# Questions and answers on a binder for an HNH nuclease domain protein

## Which surface does the binder cover?

The binder sits on a patch built from loops and parts of helices. Acidic side chains stand beside greasy and aromatic ones, and stretches of backbone are open to hydrogen bonding. The target is an HNH nuclease domain-containing protein from Stenotrophomonas, and the binder is a 92-residue minibinder. Everything here, structures and binding effects alike, is computed; nothing was measured.

Target sequence: MFRERLIGIEKGCRLTGIEDLRFLRASHIKPWADSTHSERVDGENGLLLAPHADLLFDRGWISFSSSGRLLVSSKIPIDVKNRIGLSLNASLRCGVFSQKQQSFLDFHRDIVFDEPYTREVR

Starting binder sequence: SRKSPAERERLLRELRGAFRRYPPPSYSPALVGVMERQFEYLEDLLRGGLPSPEARRQYEAAVEKLRKKFEHLFAFHGDDPELRAAYDRFMA

Modelled complex:
Amino acid sequence: MFRERLIGIEKGCRLTGIEDLRFLRASHIKPWADSTHSERVDGENGLLLAPHADLLFDRGWISFSSSGRLLVSSKIPIDVKNRIGLSLNASLRCGVFSQKQQSFLDFHRDIVFDEPYTREVR
Amino acid sequence: SRKSPAERERLLRELRGAFRRYPPPSYSPALVGVMERQFEYLEDLLRGGLPSPEARRQYEAAVEKLRKKFEHLFAFHGDDPELRAAYDRFMA
């Protein structure tokens, strides 16, 4: 039910703009293993992401601020950033998140996002 | 606090070792990977001796990130007594 609920909420990949579901993964914001039963099936605990964006997000290389901006880990190797075929720009606006999505993103930023120290902008 | 960078590094290595011995049964591979990278970053900072106010601020911010990860692990995945003790010693 999570995937069906998520498809009713999200229209495409927040990073790439791809909207064709055949090329998108349903990704939990708060990881499934760290979620309660209700959080696991909550469609607002998810994003639709292209495969490379999904890997970056799931592994904590990227996240999103409460204002909808892309957060990019300083720990991504420069040769990966240059070759991955994605524009990993920290000023990139990725749209607005619902209040409930923002609460799950708070967890992602605090626990999953691999930035060694706290940034002042959330 | 008053611990030297060398003593902080020793306690951090003990904590990292305890973390590796007692992984939670409901293991999150992404979280474990982020934890290991956090340990490496902190160890590197401490090996540098924290020579400047900027280095110390980076260290304290990284410790706060580690604290949040461990508090989640303990609350959601349960706490192992040896891991909790090593954590408490490092954070004291």

On the target, the patch includes D34, D58, D110 and D114, the greasy F107, I111 and V112, and the aromatic W61 and Y117. The binder meets it mainly with its helices 2 and 3. Each design below is compared with the reference, the best design so far, which is at first the starting binder.

## A30V with H72Q

Weaker or stronger: the binder with A30V and H72Q? In the reference, A30 on helix 2 only grazes the target's D58. H72 on helix 3 hydrogen-bonds to D34 and lies against D34, F107 and I111.

Result: Weaker, by a wide margin, in the prediction. The reference stays. The model finds no reliable placement for this binder, so there are no new contacts to read. Glutamine is polar but has no ring to lay against F107, which may matter; the pair leaves the blame unassigned.

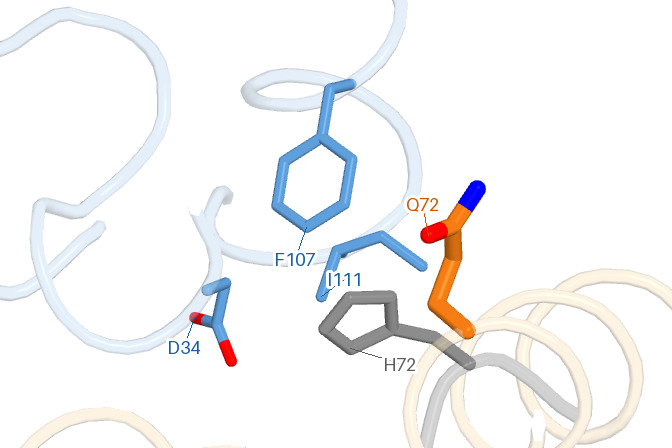
Close-up of H72Q, with the old side chain gray, the new one orange and target residues D34, F107 and I111 blue. Dashes in these pictures mark polar contacts in a single prediction; the text counts only contacts that most of the models share.

## A30T

Does A30T make this binder stickier to the target? This replacement is made alone, at the helix 2 position where alanine just grazes D58.

Result: Yes, stickier, by prediction. A30T is carried into the new reference. T30's side chain hydrogen-bonds to the backbone of D58 and rests on V112. Threonine probably suits the spot because it offers both a hydroxyl and a methyl group, where alanine has only a methyl.

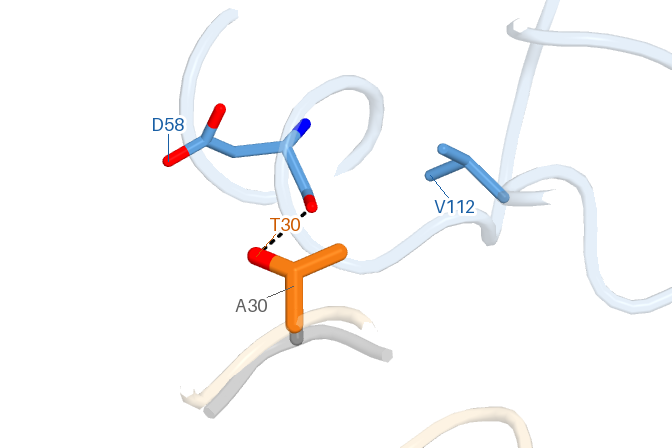
Close-up of A30T beside target residues D58 and V112.

## S26E with F76Q

Are S26E and F76Q likely to be harmful to binding? S26, in a binder loop, skims the target's A33. F76, on helix 3, packs against D34 and S35.

Result: Yes, likely very harmful. The reference is unchanged. E26 finds no lasting partner. Q76 gains a side-chain hydrogen bond to the backbone of A33 but keeps only D34 as a packing partner, and the contacts of Y41 with P116 and H77 with D34 disappear. Losing the aromatic ring is a plausible cause, though S26E came with it.

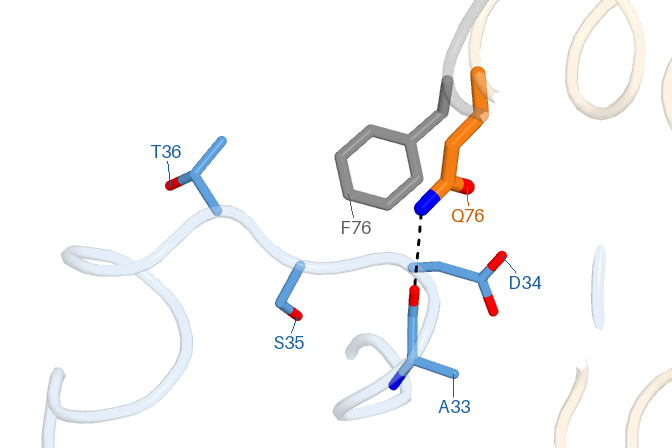
Close-up of F76Q, with target residues A33, D34, S35 and T36.

## R37K with A62K

Is the interaction with the target likely to be reinforced by R37K and A62K? R37 on helix 2 forms a salt bridge with D114, hydrogen-bonds to the backbone of R59 and packs on W61. A62 on helix 3 touches P116 and Y117 lightly.

Result: No, likely left about as is. The reference stays. K37 keeps all of those R37 contacts, which fits its matching positive charge. K62 adds a side-chain hydrogen bond to the backbone of D114, yet the prediction shows no net gain.

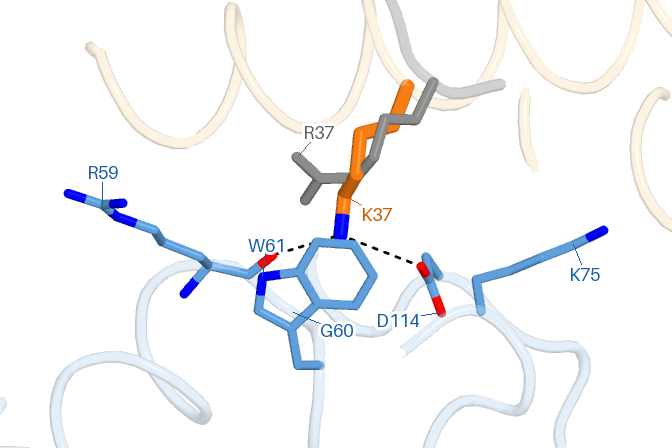
Close-up of R37K, with target residues R59, G60, W61, K75 and D114.

## G33E with Q38S

For the variant with G33E and Q38S, indicate the direction of any change in binding to the target. Both positions are on helix 2. G33 has no lasting contact, while the side chain of Q38 hydrogen-bonds to the backbone of P116.

Result: Upward: binding is predicted to improve. Both replacements join the reference. E33 comes lightly against R59, an opposite charge, while S38 touches nothing steadily. K65 gains a hydrogen bond to the backbone of F113, but T30 no longer packs on V112. The contacts don't clearly explain the gain, nor show which replacement brings it.

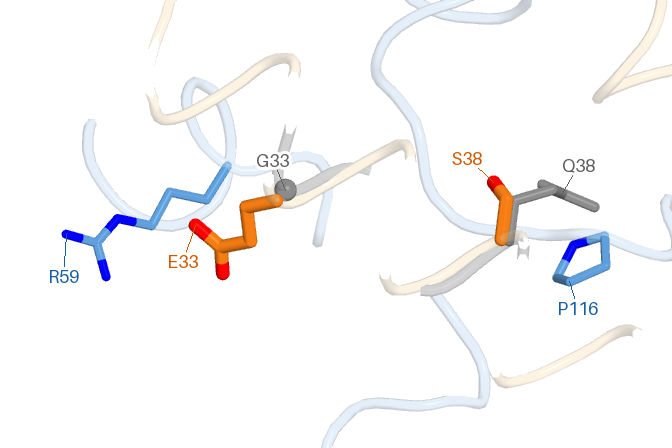
Close-up of Q38S and G33E, with target residues R59 and P116.

## Y41F with F76M

Weaker or stronger: the binder with Y41F and F76M? Y41, on helix 2, packs on K75 and P116; F76 rests on D34 and S35.

Result: Weaker, the model predicts. The reference stays. F41 keeps P116 but loses K75, and M76 keeps D34 but loses S35. H77 also gives up its hydrogen bond to D34. Methionine is greasy but not aromatic, so it may replace phenylalanine poorly; the two changes can't be separated.

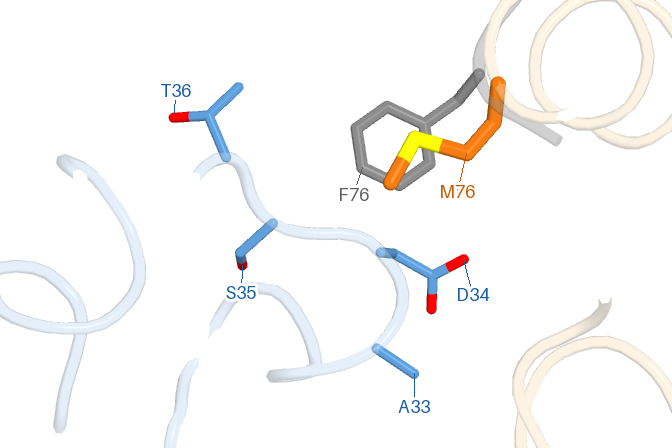
Close-up of F76M, with target residues A33, D34, S35 and T36.

## S28D with K65S

Does the pair S28D and K65S make this binder stickier to the target? S28, in a loop, brushes A33. K65, on helix 3, reaches the backbone of R109 and F113 with side-chain hydrogen bonds.

Result: No, far less sticky, by prediction. The reference stays. D28 puts a negative charge near the target's D34, which should repel it. S65 is too short to keep the hydrogen bonds of lysine and just skims D110. Either change could contribute.

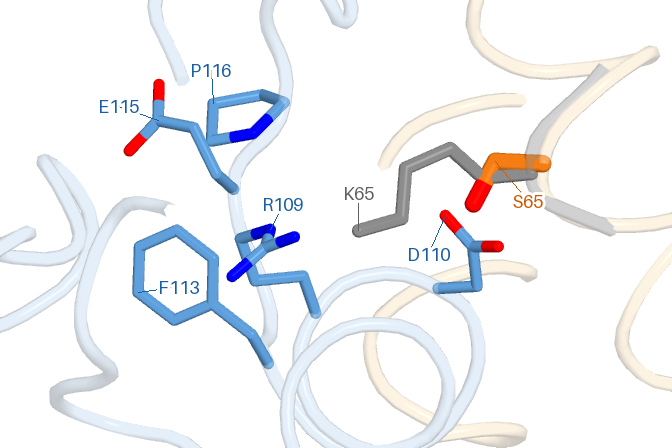
Close-up of K65S, with target residues R109, D110, F113, E115 and P116.

## H72K

Is H72K likely to be harmful to binding? H72 still hydrogen-bonds to D34 and packs on D34, F107 and I111, and here it is replaced alone.

Result: Yes, likely very harmful. The reference is kept. The model no longer places the binder reliably. A positive charge could in principle suit D34, so charge alone doesn't explain the loss; lysine's missing ring is a possible reason.

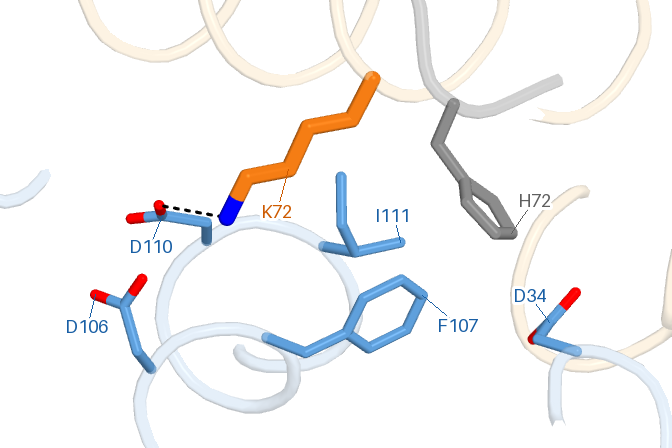
Close-up of H72K, with target residues D34, D106, F107, D110 and I111.

## K69I with H72N

Is the interaction with the target likely to be reinforced by K69I and H72N? K69, on helix 3, lies against I111, close to where H72 makes its contacts with D34, F107 and I111.

Result: No, likely badly undermined. The reference stays. Again the predicted placement is unreliable, so no new contacts can be described. Asparagine is small and has no ring, which may leave F107 poorly covered, but the part played by K69I is unknown.

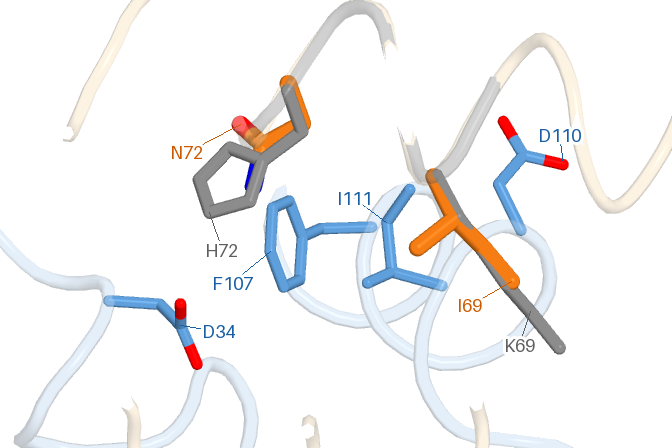
Close-up of H72N and K69I, laid onto the earlier design's pose, with target residues D34, F107, D110 and I111.

## R37K with K65M

For the variant with R37K and K65M, indicate the direction of any change in binding to the target. R37 holds D114, W61 and the backbone of R59, while K65 holds the backbone of R109 and F113.

Result: Downward: binding is predicted to deteriorate. The reference stays. K37 keeps the salt bridge to D114 and the packing on W61 but loses the backbone of R59. M65 packs on D110 without any hydrogen bond. Methionine's uncharged, non-bonding tip is a likely part of the problem, since R37K with A62K was about neutral.

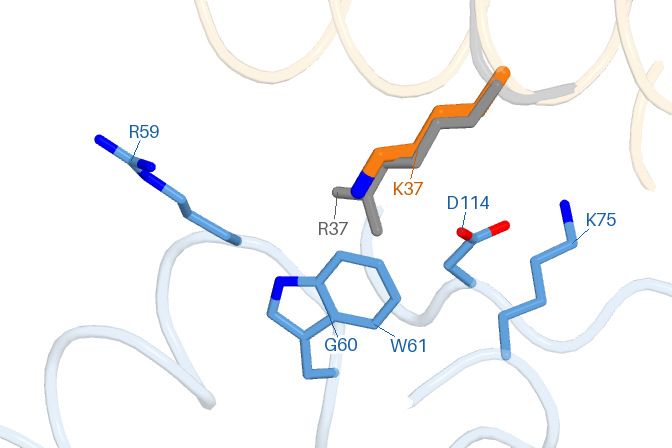
Close-up of R37K, with target residues R59, G60, W61, K75 and D114.

## R57D

Weaker or stronger: the binder with R57D? R57, on helix 3, only skims the target's Y117.

Result: Neither, as far as the prediction can tell. The reference is unchanged. D57 skims Y117 just as lightly. Reversing the charge probably matters little where the side chain has so little to hold.

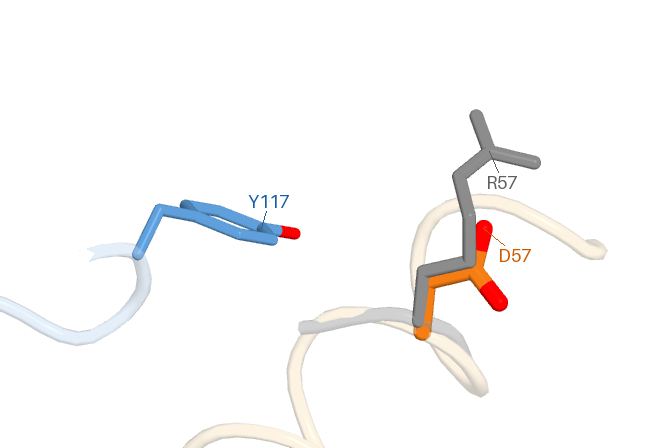
Close-up of R57D beside target residue Y117.

## K65M with K68W

Does the pair K65M and K68W make this binder stickier to the target? K65 bonds to the backbone of R109 and F113. K68, also on helix 3, forms a salt bridge with D110.

Result: No, far less sticky, the model predicts. The reference stays. No dependable placement emerges. Both replacements remove a positive charge near D110, a plausible reason for the loss, but the effects can't be divided between them.

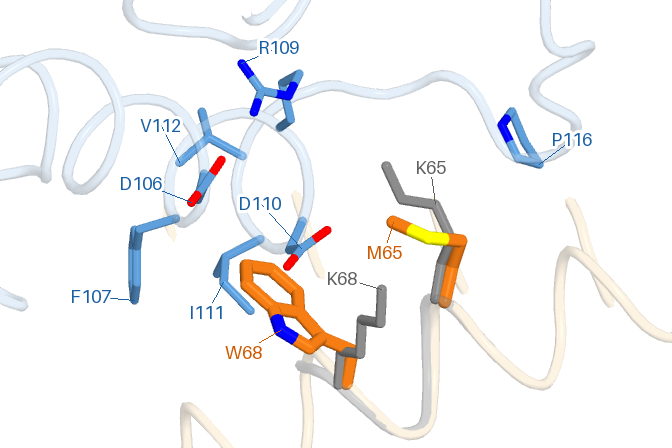
Close-up of K68W and K65M, laid onto the earlier design's pose, with target residues D106, F107, R109, D110, I111, V112 and P116.

## K65H with H72Y

Are K65H and H72Y likely to be harmful to binding? The same K65 hydrogen bonds are at stake, along with H72's contacts with D34, F107 and I111.

Result: Yes, likely very harmful. The reference stays. Y72 keeps every listed contact of H72, so its contacts don't explain the drop. H65 only grazes its neighbors; it is shorter than lysine and may not reach the backbone. H77 also loses D34.

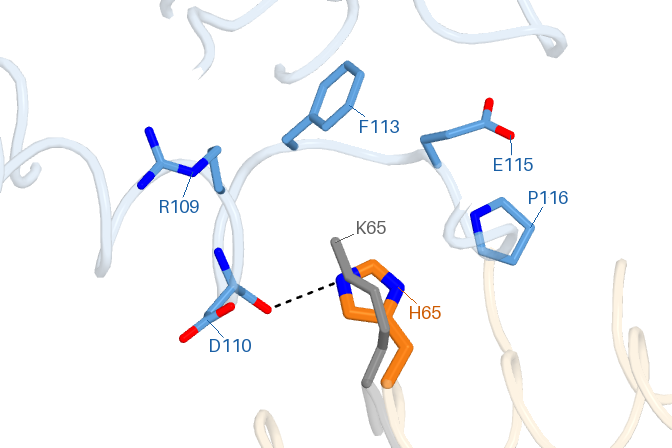
Close-up of K65H, with target residues R109, D110, F113, E115 and P116.

## L31N with F76L

Is the interaction with the target likely to be reinforced by L31N and F76L? L31, on helix 2, lightly touches D34, and F76 packs on D34 and S35.

Result: No, likely badly undermined. The reference stays. N31 gains a hydrogen bond to D34, but L76 loses S35 and H77 loses D34. Leucine is greasy but lacks the flat ring, a possible reason; L31N may share the blame.

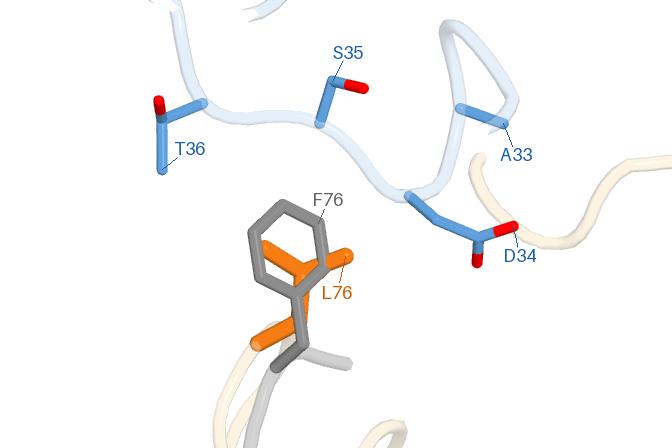
Close-up of F76L, with target residues A33, D34, S35 and T36.

## E54F with K69Q

For the variant with E54F and K69Q, indicate the direction of any change in binding to the target. E54, on helix 3, has no lasting contact, and K69 packs on I111.

Result: Upward: binding is predicted to improve. Both replacements enter the reference. Q69 still packs on I111 and adds a side-chain hydrogen bond to its backbone, which suits a polar amide. F54 lightly meets Y117 and R119. Which of the two helps more is unresolved.

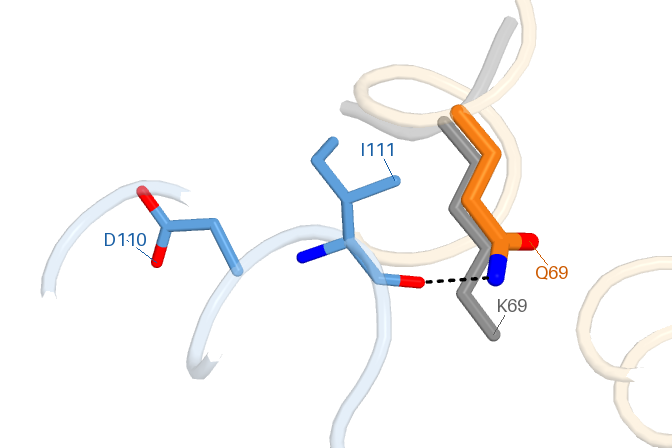
Close-up of K69Q, with target residues D110 and I111.

## L31Y

Weaker or stronger: the binder with L31Y? L31 now grazes both D34 and I111, and it is replaced alone.

Result: Weaker, by a wide margin, in the prediction. The reference stays. Y31 hydrogen-bonds to D34 and packs on it, yet S28 loses its hydrogen bond to D34 and T30 its packing on V112. Tyrosine's bulk may disturb these neighbors.

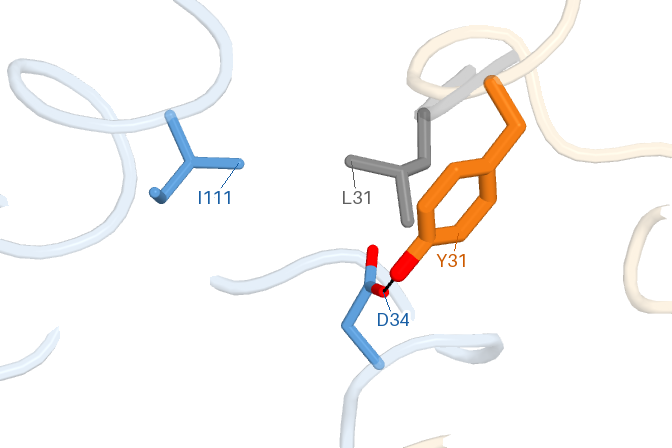
Close-up of L31Y, with target residues D34 and I111.

## R37T

Does R37T make this binder stickier to the target? R37 still provides the salt bridge to D114, the packing on W61 and the hydrogen bond to the backbone of R59.

Result: No, far less sticky, by prediction. The reference stays. T37 merely skims K75 and D114. Threonine is short and uncharged, so it can't form the salt bridge, the likely main loss.

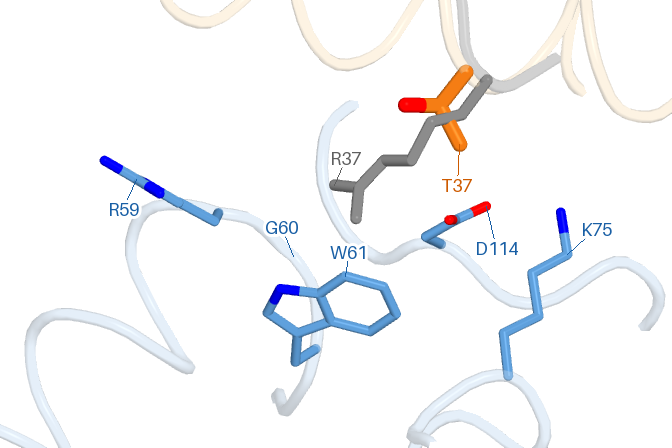
Close-up of R37T, with target residues R59, G60, W61, K75 and D114.

## F76Y with H77K

Are F76Y and H77K likely to be harmful to binding? F76 packs on D34, S35 and T36, and its helix 3 neighbor H77 hydrogen-bonds to D34.

Result: Yes, likely very harmful. The reference stays. Y76 keeps only D34, and K77 has no steady contact. The added hydroxyl may fit poorly where phenylalanine packs, but H77K removes a hydrogen bond too.

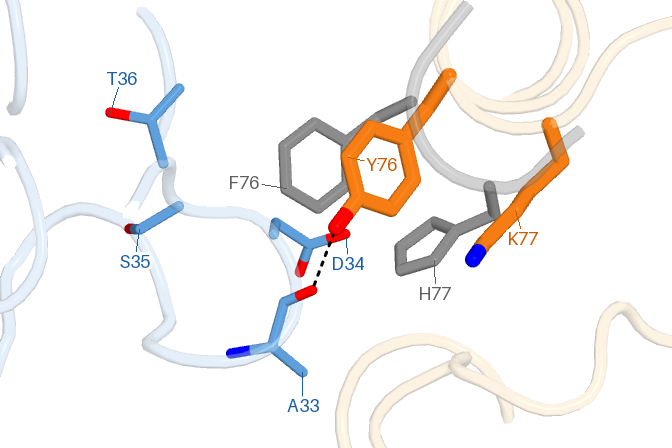
Close-up of F76Y and H77K, with target residues A33, D34, S35 and T36.

## Which design is best overall?

The best is the reference carrying A30T, G33E, Q38S, E54F and K69Q. It is predicted to bind far better than the starting binder.

Final binder sequence: SRKSPAERERLLRELRGAFRRYPPPSYSPTLVEVMERSFEYLEDLLRGGLPSPFARRQYEAAVEKLRKQFEHLFAFHGDDPELRAAYDRFMA

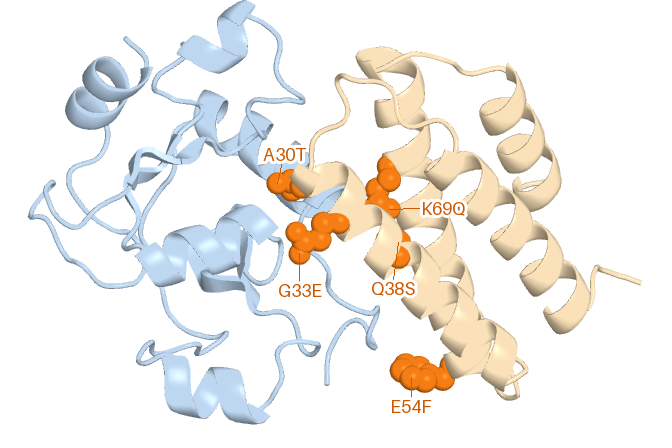
The whole final complex, with the target pale blue, the binder pale orange and the side chains that differ from the start shown as orange spheres.

## What does this target want from a binder?

The predictions favor a positive side chain at binder position 37, facing D114. Arginine and lysine both make the salt bridge, and threonine alone costs a great deal. At 72 they favor histidine, against D34 and F107: lysine alone fails badly, and glutamine, asparagine and tyrosine fail in pairs.

They also favor keeping lysine at 65, where it reaches target backbone, and phenylalanine at 76, against D34 and S35. Every replacement tried at either position came in a weaker design, though always with a partner. K68, facing D110, looks worth keeping on the same uncertain footing.

Threonine at 30 is the clearest single gain. Glutamine at 69 looks promising beside I111, but its gain is shared with E54F. At 31, leucine is safer than tyrosine, even though tyrosine gains contacts with D34.

What to avoid is trading a well-seated side chain for one new hydrogen bond, or adding negative charge near D34. Position 57, at the edge, appears tolerant.